The target is the tail terminator, or possibly one domain of it: MIYQAQYEITDQDLPVSTLKPEAIQRFTEDVLQLGMVINGPVEDPTLIDFDGIPWLQIRAEVRDAGQLLGSVGARA

The starting binder was a nanobody, numbered sequentially along its chain: QVQLVESGGGLVQAGGSLRLSCAASGSISSINSMGWYRQAPGKQRELVAAIFSYGGLLYADSVKGRFTLSRDNAKNTVYLQMNSLKPEDTAVYYCNVLSSGGYWGQGTQVTVSS

Structure prediction before any mutation:
């Protein structure tokens, strides 16, 4: 399944070349916290403006981490 | 600790809107990352949207632009605003915190008729 995440840019003095890898790392950690893993390439993060506040949007295919992580909250 | 109760489900026509509520209760109020999940009959439970304690937002691509998470800390409640509903959104919706040991309630049924 494809998921999208949005991360606010709080230090606008940093270059995009620094901010994009940090956002990808954050996305990787967030999906892992949800019991999932990135399943393929991550799309190049996109700058978006929402109410005058800059954000980085990340989009990727994600899958359940499966049996190896012992899915939390999976109940029948 | 925190217990979560879902409400706001119902029957709605395609193109309609519903707002789901996830009310937190317990001996102490805590701010945790949380998510909305859904499960249709014969399908696995899937994450629909998540809000993290530091403010990050995550949506399934199939609901982005139609569903919106929000939080009202004064009411200890997280909302899922669902707009432009489609029959494929029909499911039981659950909220859950992202702490260890996650607990599932009975959920709230959303039925979207064509």
């Amino acid at each position: 399944m494809i998921y999208q995440a949005q991360y606010e840019i709080t230090d606008q003095d940093l270059p995009v070349s620094t901010l994009k890898p940090e956002a990808i790392q954050r996305f990787t950690e967030d999906v892992l916290q949800l019991g999932m893993v990135i399943n393929g390439p991550v799309e190049d993060p996109t700058l978006i403006d929402f109410d005058g506040i800059p954000w980085l949007q990340i989009r990727a295919e994600v899958r359940d981490a499966g049996q190896l992580l012992g899915s939390v909250g999976a109940r029948a | 600790q925190v217990q979560l109760v879902e409400s706001g489900g119902g029957l709605v026509q395609a193109g309609g809107s519903l707002r789901l509520s996830c009310a937190a209760s317990g001996s102490i109020s805590s701010i945790n990352s949380m998510g909305w999940y859904r499960q249709a009959p014969g399908k696995q439970r899937e994450l629909v949207a998540a809000i993290f304690s530091y403010g990050g937002l995550l949506y399934a691509d199939s609901v982005k632009g139609r569903f919106t998470l929000s939080r009202d800390n004064a009411k200890n409640t997280v909302y899922l605003q669902m707009n432009s509903l489609k029959p494929e959104d029909t499911a039981v919706y659950y909220c859950n915190v992202l702490s260890s040991g996650g607990y599932w309630g009975q959920g709230t049924q959303v039925t979207v008729s064509s």

All structures and binding outcomes described here came from computation, and none was measured.

The first round tried F52Y in the binder's CDR2, where Phe52 lay against the target's Asp30 and Leu34. The variant was predicted to bind far worse and could not be placed reliably. The added hydroxyl may have found neither room nor a partner there. The starting design remained the current lead.

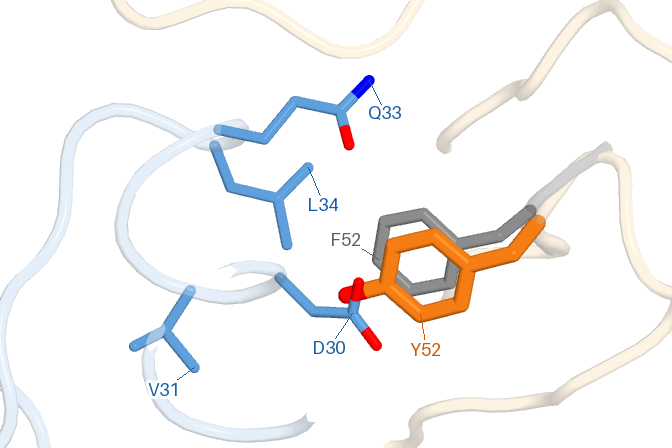
F52Y laid onto the earlier pose near target Asp30, Val31, Gln33 and Leu34, with the old side chain gray, the new one orange and target residues blue. Throughout, dashed lines are the polar contacts of just the one model drawn; the text goes by what most predictions agree on, which may be fewer bonds.

L58V shortened a CDR2 leucine that rested on the target's Tyr3, Ala5 and Leu34. Computed binding went down sharply, with no dependable pose, and the swap was dropped. Valine probably could not reach across this hydrophobic patch.

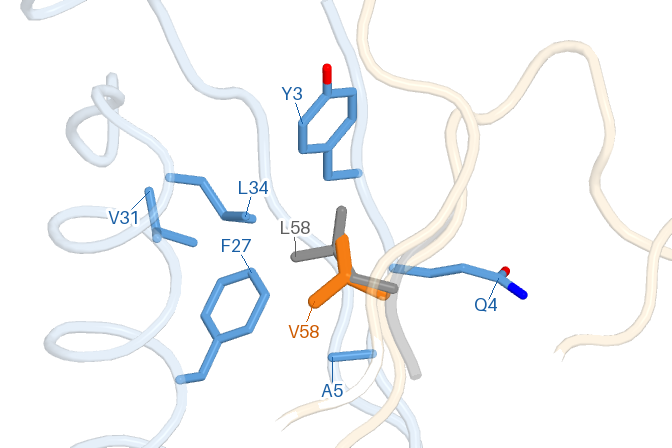
L58V beside target Tyr3, Ala5, Phe27, Val31 and Leu34.

Next came Y54R, at a CDR2 tyrosine that leaned on the target's Arg26 and hydrogen-bonded to its Asp30. The modelled interface improved, making this the current lead. Arg54 formed a backbone hydrogen bond to Arg26, though it brought two positive charges close together, and binder Leu58 lost contact with Ala5. The helix also carries the acidic Glu29 and Asp30, which may have favored a flexible, positive side chain.

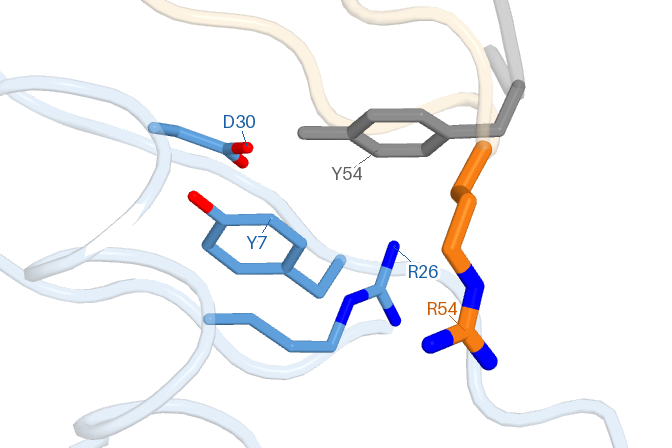
Y54R with target Tyr7, Arg26 and Asp30.

G102D changed a CDR3 glycine that had no consistent contact with the target. Predicted binding stayed about the same, and the current lead was kept. Asp102 only grazed the target's Ser71, so it was probably too peripheral to matter.

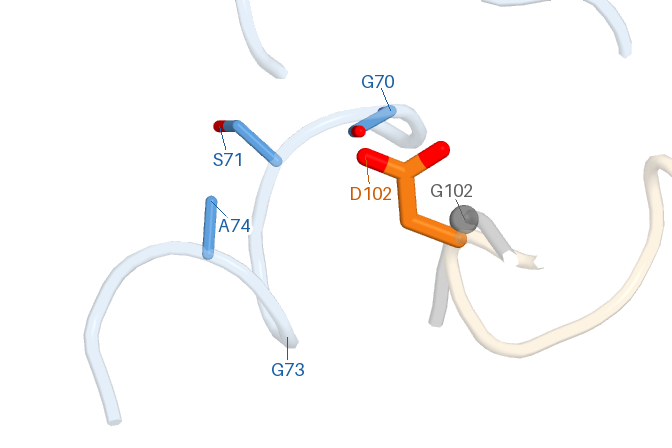
G102D near target Gly70, Ser71, Gly73 and Ala74.

F52L replaced the ring lying against the target's Asp30 and Leu34 with an aliphatic side chain. The variant was expected to bind about as well and was not adopted. Leu52 contacted Tyr7 and Asp30, while binder Arg54 settled against Arg26. An aromatic ring was apparently unnecessary if the side chain stayed nonpolar.

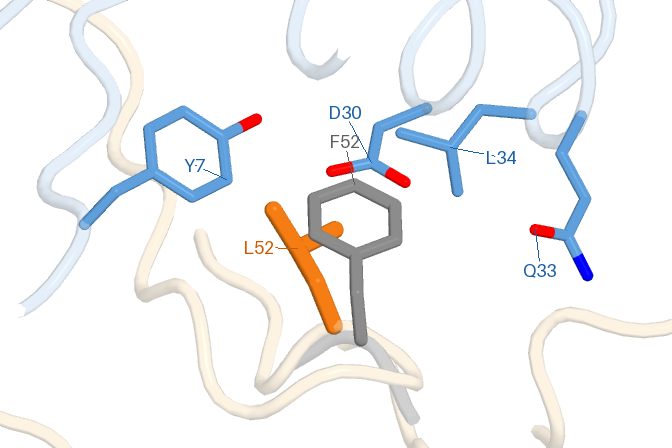
F52L among target Tyr7, Asp30, Gln33 and Leu34.

In G56K, lysine replaced a CDR2 glycine that brushed the target's Gln6, Tyr7 and Arg26. The swap was predicted to destabilize the complex severely and was discarded. No reliable pose emerged. A long, positive side chain may have been crowded beside Arg26, or the loop may have needed a backbone shape that glycine adopts easily.

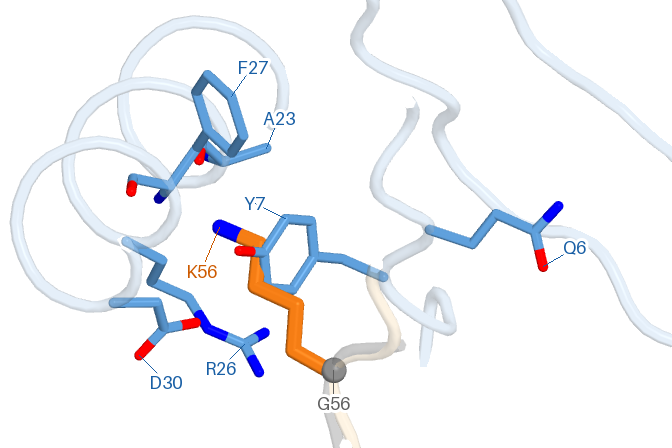
G56K laid onto the earlier pose, near target Gln6, Tyr7, Arg26, Phe27 and Asp30.

L98D put a charge in CDR3, where Leu98 had pressed against the target's Leu34. Computed binding went up, and the variant, which also carried Y54R, became the current lead. Asp98 itself made only glancing contact with Gln33. However, binder Phe52 gained contact with Gln33, and binder Leu58 with Ala5 and Phe27. The benefit may therefore have been indirect, with CDR2 seating more closely once the leucine was gone.

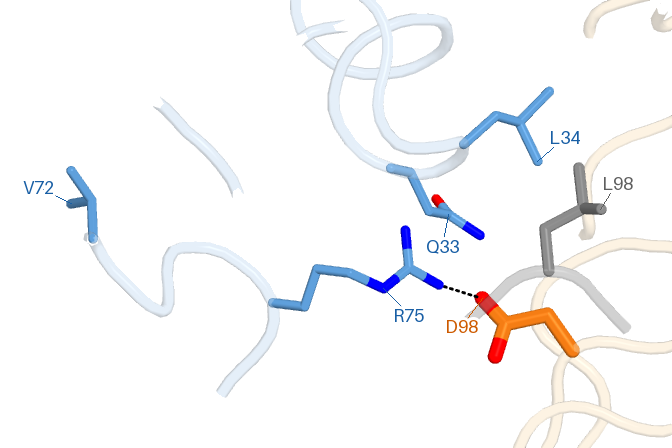
L98D with target Gln33, Leu34, Val72 and Arg75.

The next round tested Y59P, at a CDR2 residue whose backbone was hydrogen-bonded to that of the target's Gln4. The variant was expected to be a much weaker binder and was set aside. It had no trustworthy pose. Proline lacks an amide hydrogen and fits poorly in strands, so it may have disrupted the pairing, although the tyrosine side chain was lost too.

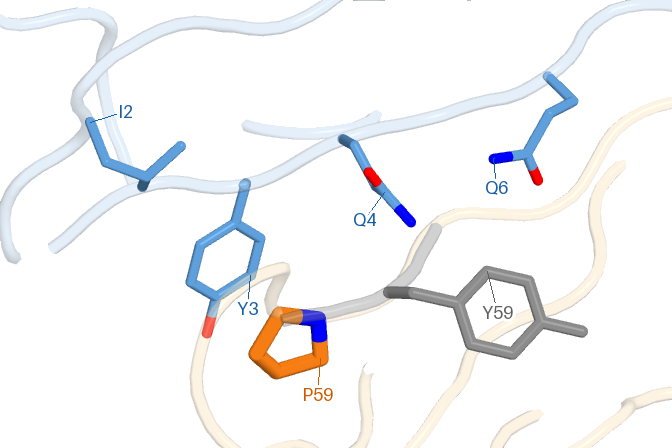
Y59P beside target Ile2, Tyr3, Gln4 and Gln6.

A50G removed a CDR2 methyl group that only just reached the target's Leu34. The modelled interface deteriorated greatly, so alanine stayed. Gly50 made no lasting contact, binder Phe52 lost Gln33, and binder Leu47 picked up Met36. These shifts seem small for such a drop, and glycine may instead have loosened the strand that supports CDR2.

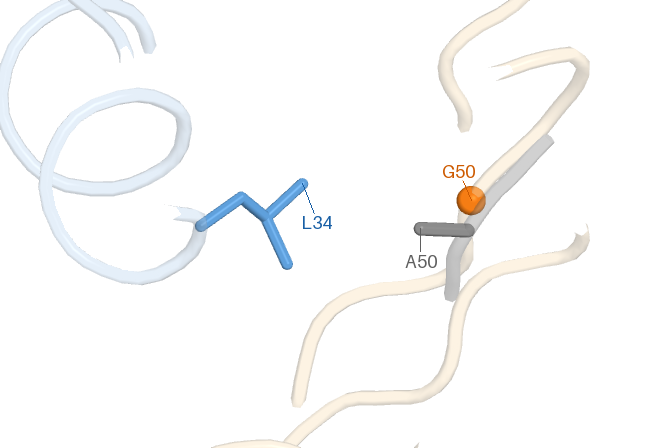
A50G opposite target Leu34.

F52K placed lysine where the binder's phenylalanine now touched the target's Asp30, Gln33 and Leu34. Computed binding fell steeply, and the swap was rejected. The variant could not be positioned with confidence, even with Asp30 available as a charge partner. Taken with the tyrosine and leucine results, this suggested that the site disfavors a polar tip.

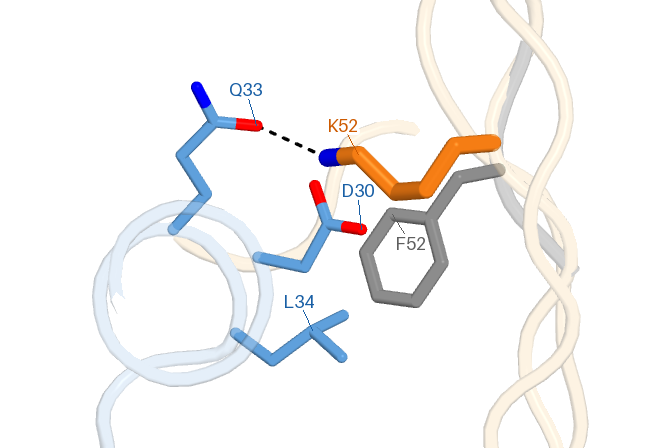
F52K with target Asp30, Gln33 and Leu34.

L57I altered a CDR2 leucine that paired backbone to backbone with the target's Gln6 and lay against its Trp55. The variant was predicted to bind worse, leaving the current lead in place. Ile57 kept the hydrogen bond but lost Trp55, while binder Ser99 gained contact with Leu34. Branching next to the backbone may have been awkward here.

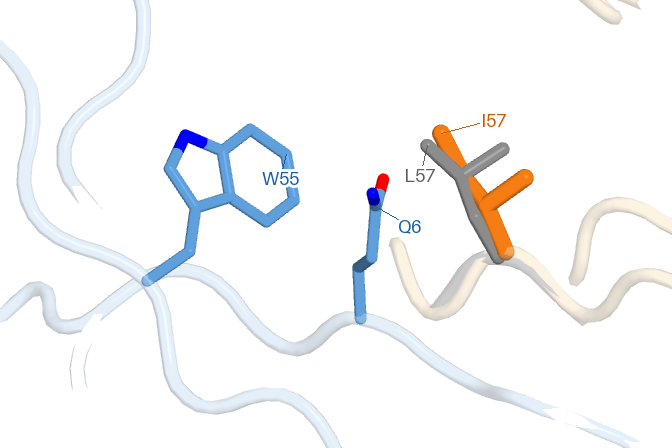
L57I near target Gln6 and Trp55.

R54K exchanged one positive residue for another. In the current lead, Arg54 had its backbone hydrogen bond to the target's Arg26, sat near that residue's like charge, and formed a salt bridge with Glu29. Computed binding was essentially unchanged, and arginine was retained. Lys54 kept only the hydrogen bond, suggesting that the salt bridge was dispensable or that its loss was offset by less repulsion from Arg26.

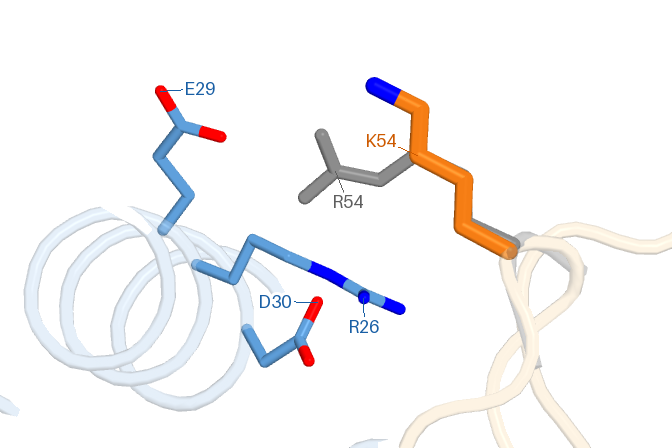
R54K with target Arg26, Glu29 and Asp30.

In CDR1, S33R enlarged a serine that lightly touched the target's Gln33 and Leu34. The swap was predicted to destabilize the complex and was not kept. Yet Arg33 lay against both residues and hydrogen-bonded to the backbone of Gln33. The contacts did not explain the loss, though partly burying a charge may have cost more than they returned.

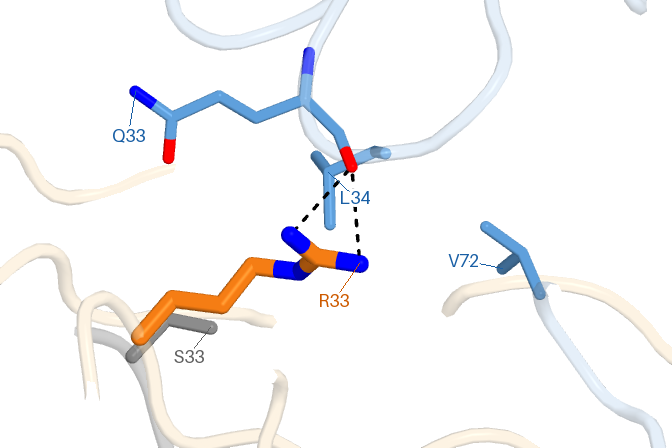
S33R beside target Gln33, Leu34 and Val72.

A50W put a large ring in place of the binder alanine that skimmed the target's Leu34. The modelled interface neither improved nor deteriorated appreciably, and the current lead stood. Trp50 made fuller contact with Leu34, but binder Leu47 traded Leu34 for Met36 and binder Phe52 lost Gln33. The extra bulk seemed to redistribute contacts without a net gain.

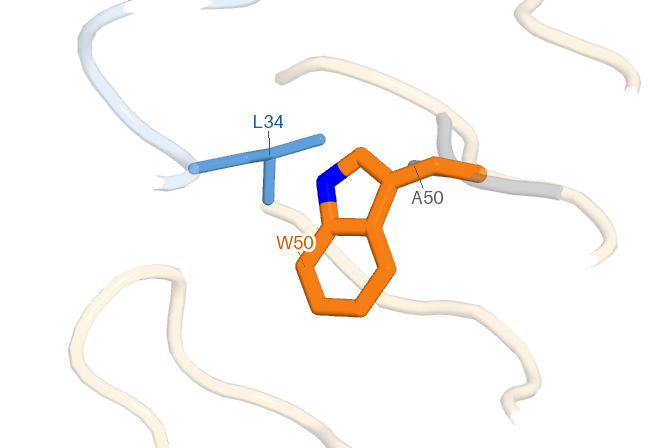
A50W opposite target Leu34.

L57N made a polar residue of the binder leucine that bonded to the target's Gln6 backbone and touched Trp55. The variant was predicted to bind about equally well and was not carried forward. Asn57 kept the backbone bond and lost Trp55. Elsewhere in the binder, Gly55 gained a backbone hydrogen bond to Arg26 and Leu47 lost Leu34. Since isoleucine and asparagine both gave up Trp55, side-chain shape may have mattered more than that contact.

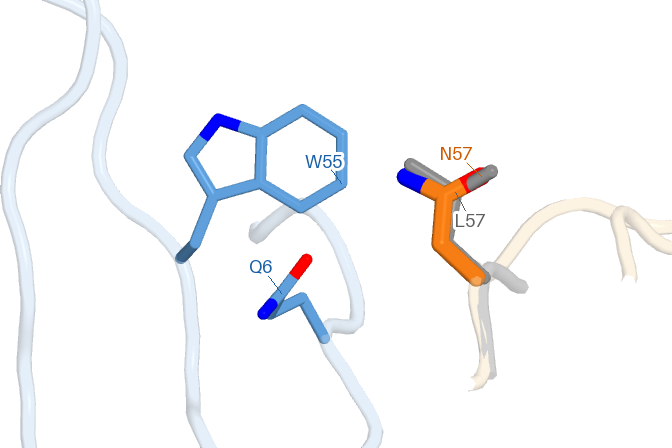
L57N near target Gln6 and Trp55.

Y59L replaced the binder tyrosine whose backbone paired with the target's Gln4. Computed binding went down by a wide margin, and the swap was abandoned. Leu59 preserved the hydrogen bond, although binder Leu57 lost Trp55, which hardly accounted for so large a change. With both proline and leucine faring badly, the tyrosine ring may have been bracing the nanobody's own structure.

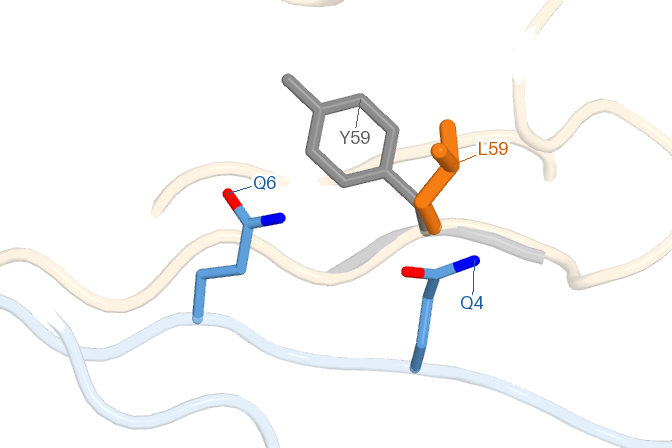
Y59L beside target Gln4 and Gln6.

The best design overall carried Y54R+L98D and was predicted to bind far better than the start, with moderate confidence in its modelled interface: QVQLVESGGGLVQAGGSLRLSCAASGSISSINSMGWYRQAPGKQRELVAAIFSRGGLLYADSVKGRFTLSRDNAKNTVYLQMNSLKPEDTAVYYCNVDSSGGYWGQGTQVTVSS

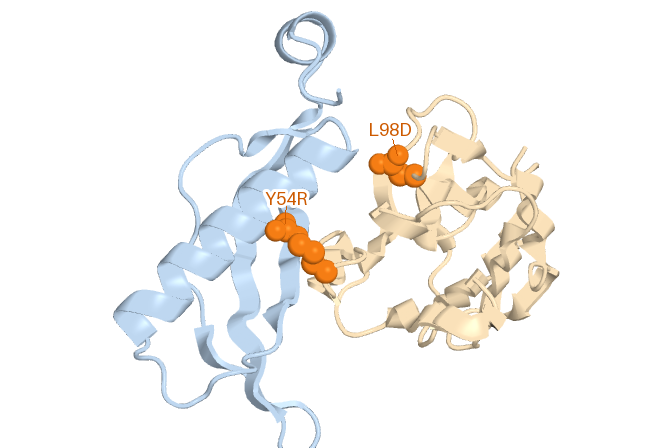
The whole final complex, with the target pale blue, the binder pale orange and the side chains that differ from the start as orange spheres.

The predictions favor a binder that uses CDR2 and the adjoining framework to pair with the target's first strand and cover the neighboring helix. Backbone hydrogen bonds joined binder Leu57, Tyr59 and Asp61 to target Gln6, Gln4 and Ile2, respectively. Asp61 also formed a salt bridge with the target's Arg59, binder Leu47 lay on Tyr3 and Leu34, and binder Glu46, Ala60 and Lys64 added contacts along the strand. None of these framework residues was varied, so their importance rests on the modelled structure alone.

Among the binder positions tested, the predictions favor leucine at 58 to reach the target's Tyr3, Ala5, Phe27 and Val31, and nonpolar phenylalanine or leucine at 52 against the helix. They favor arginine or lysine at 54, glycine at 56, tyrosine at 59 and aspartate over leucine at 98, and they tolerate alanine or tryptophan at 50 and leucine or asparagine at 57. They argue against a polar tip at 52, valine at 58, glycine at 50, lysine at 56, isoleucine at 57, proline or leucine at 59, and arginine at 33. More direct contact at a single position was not a dependable guide to better predicted binding.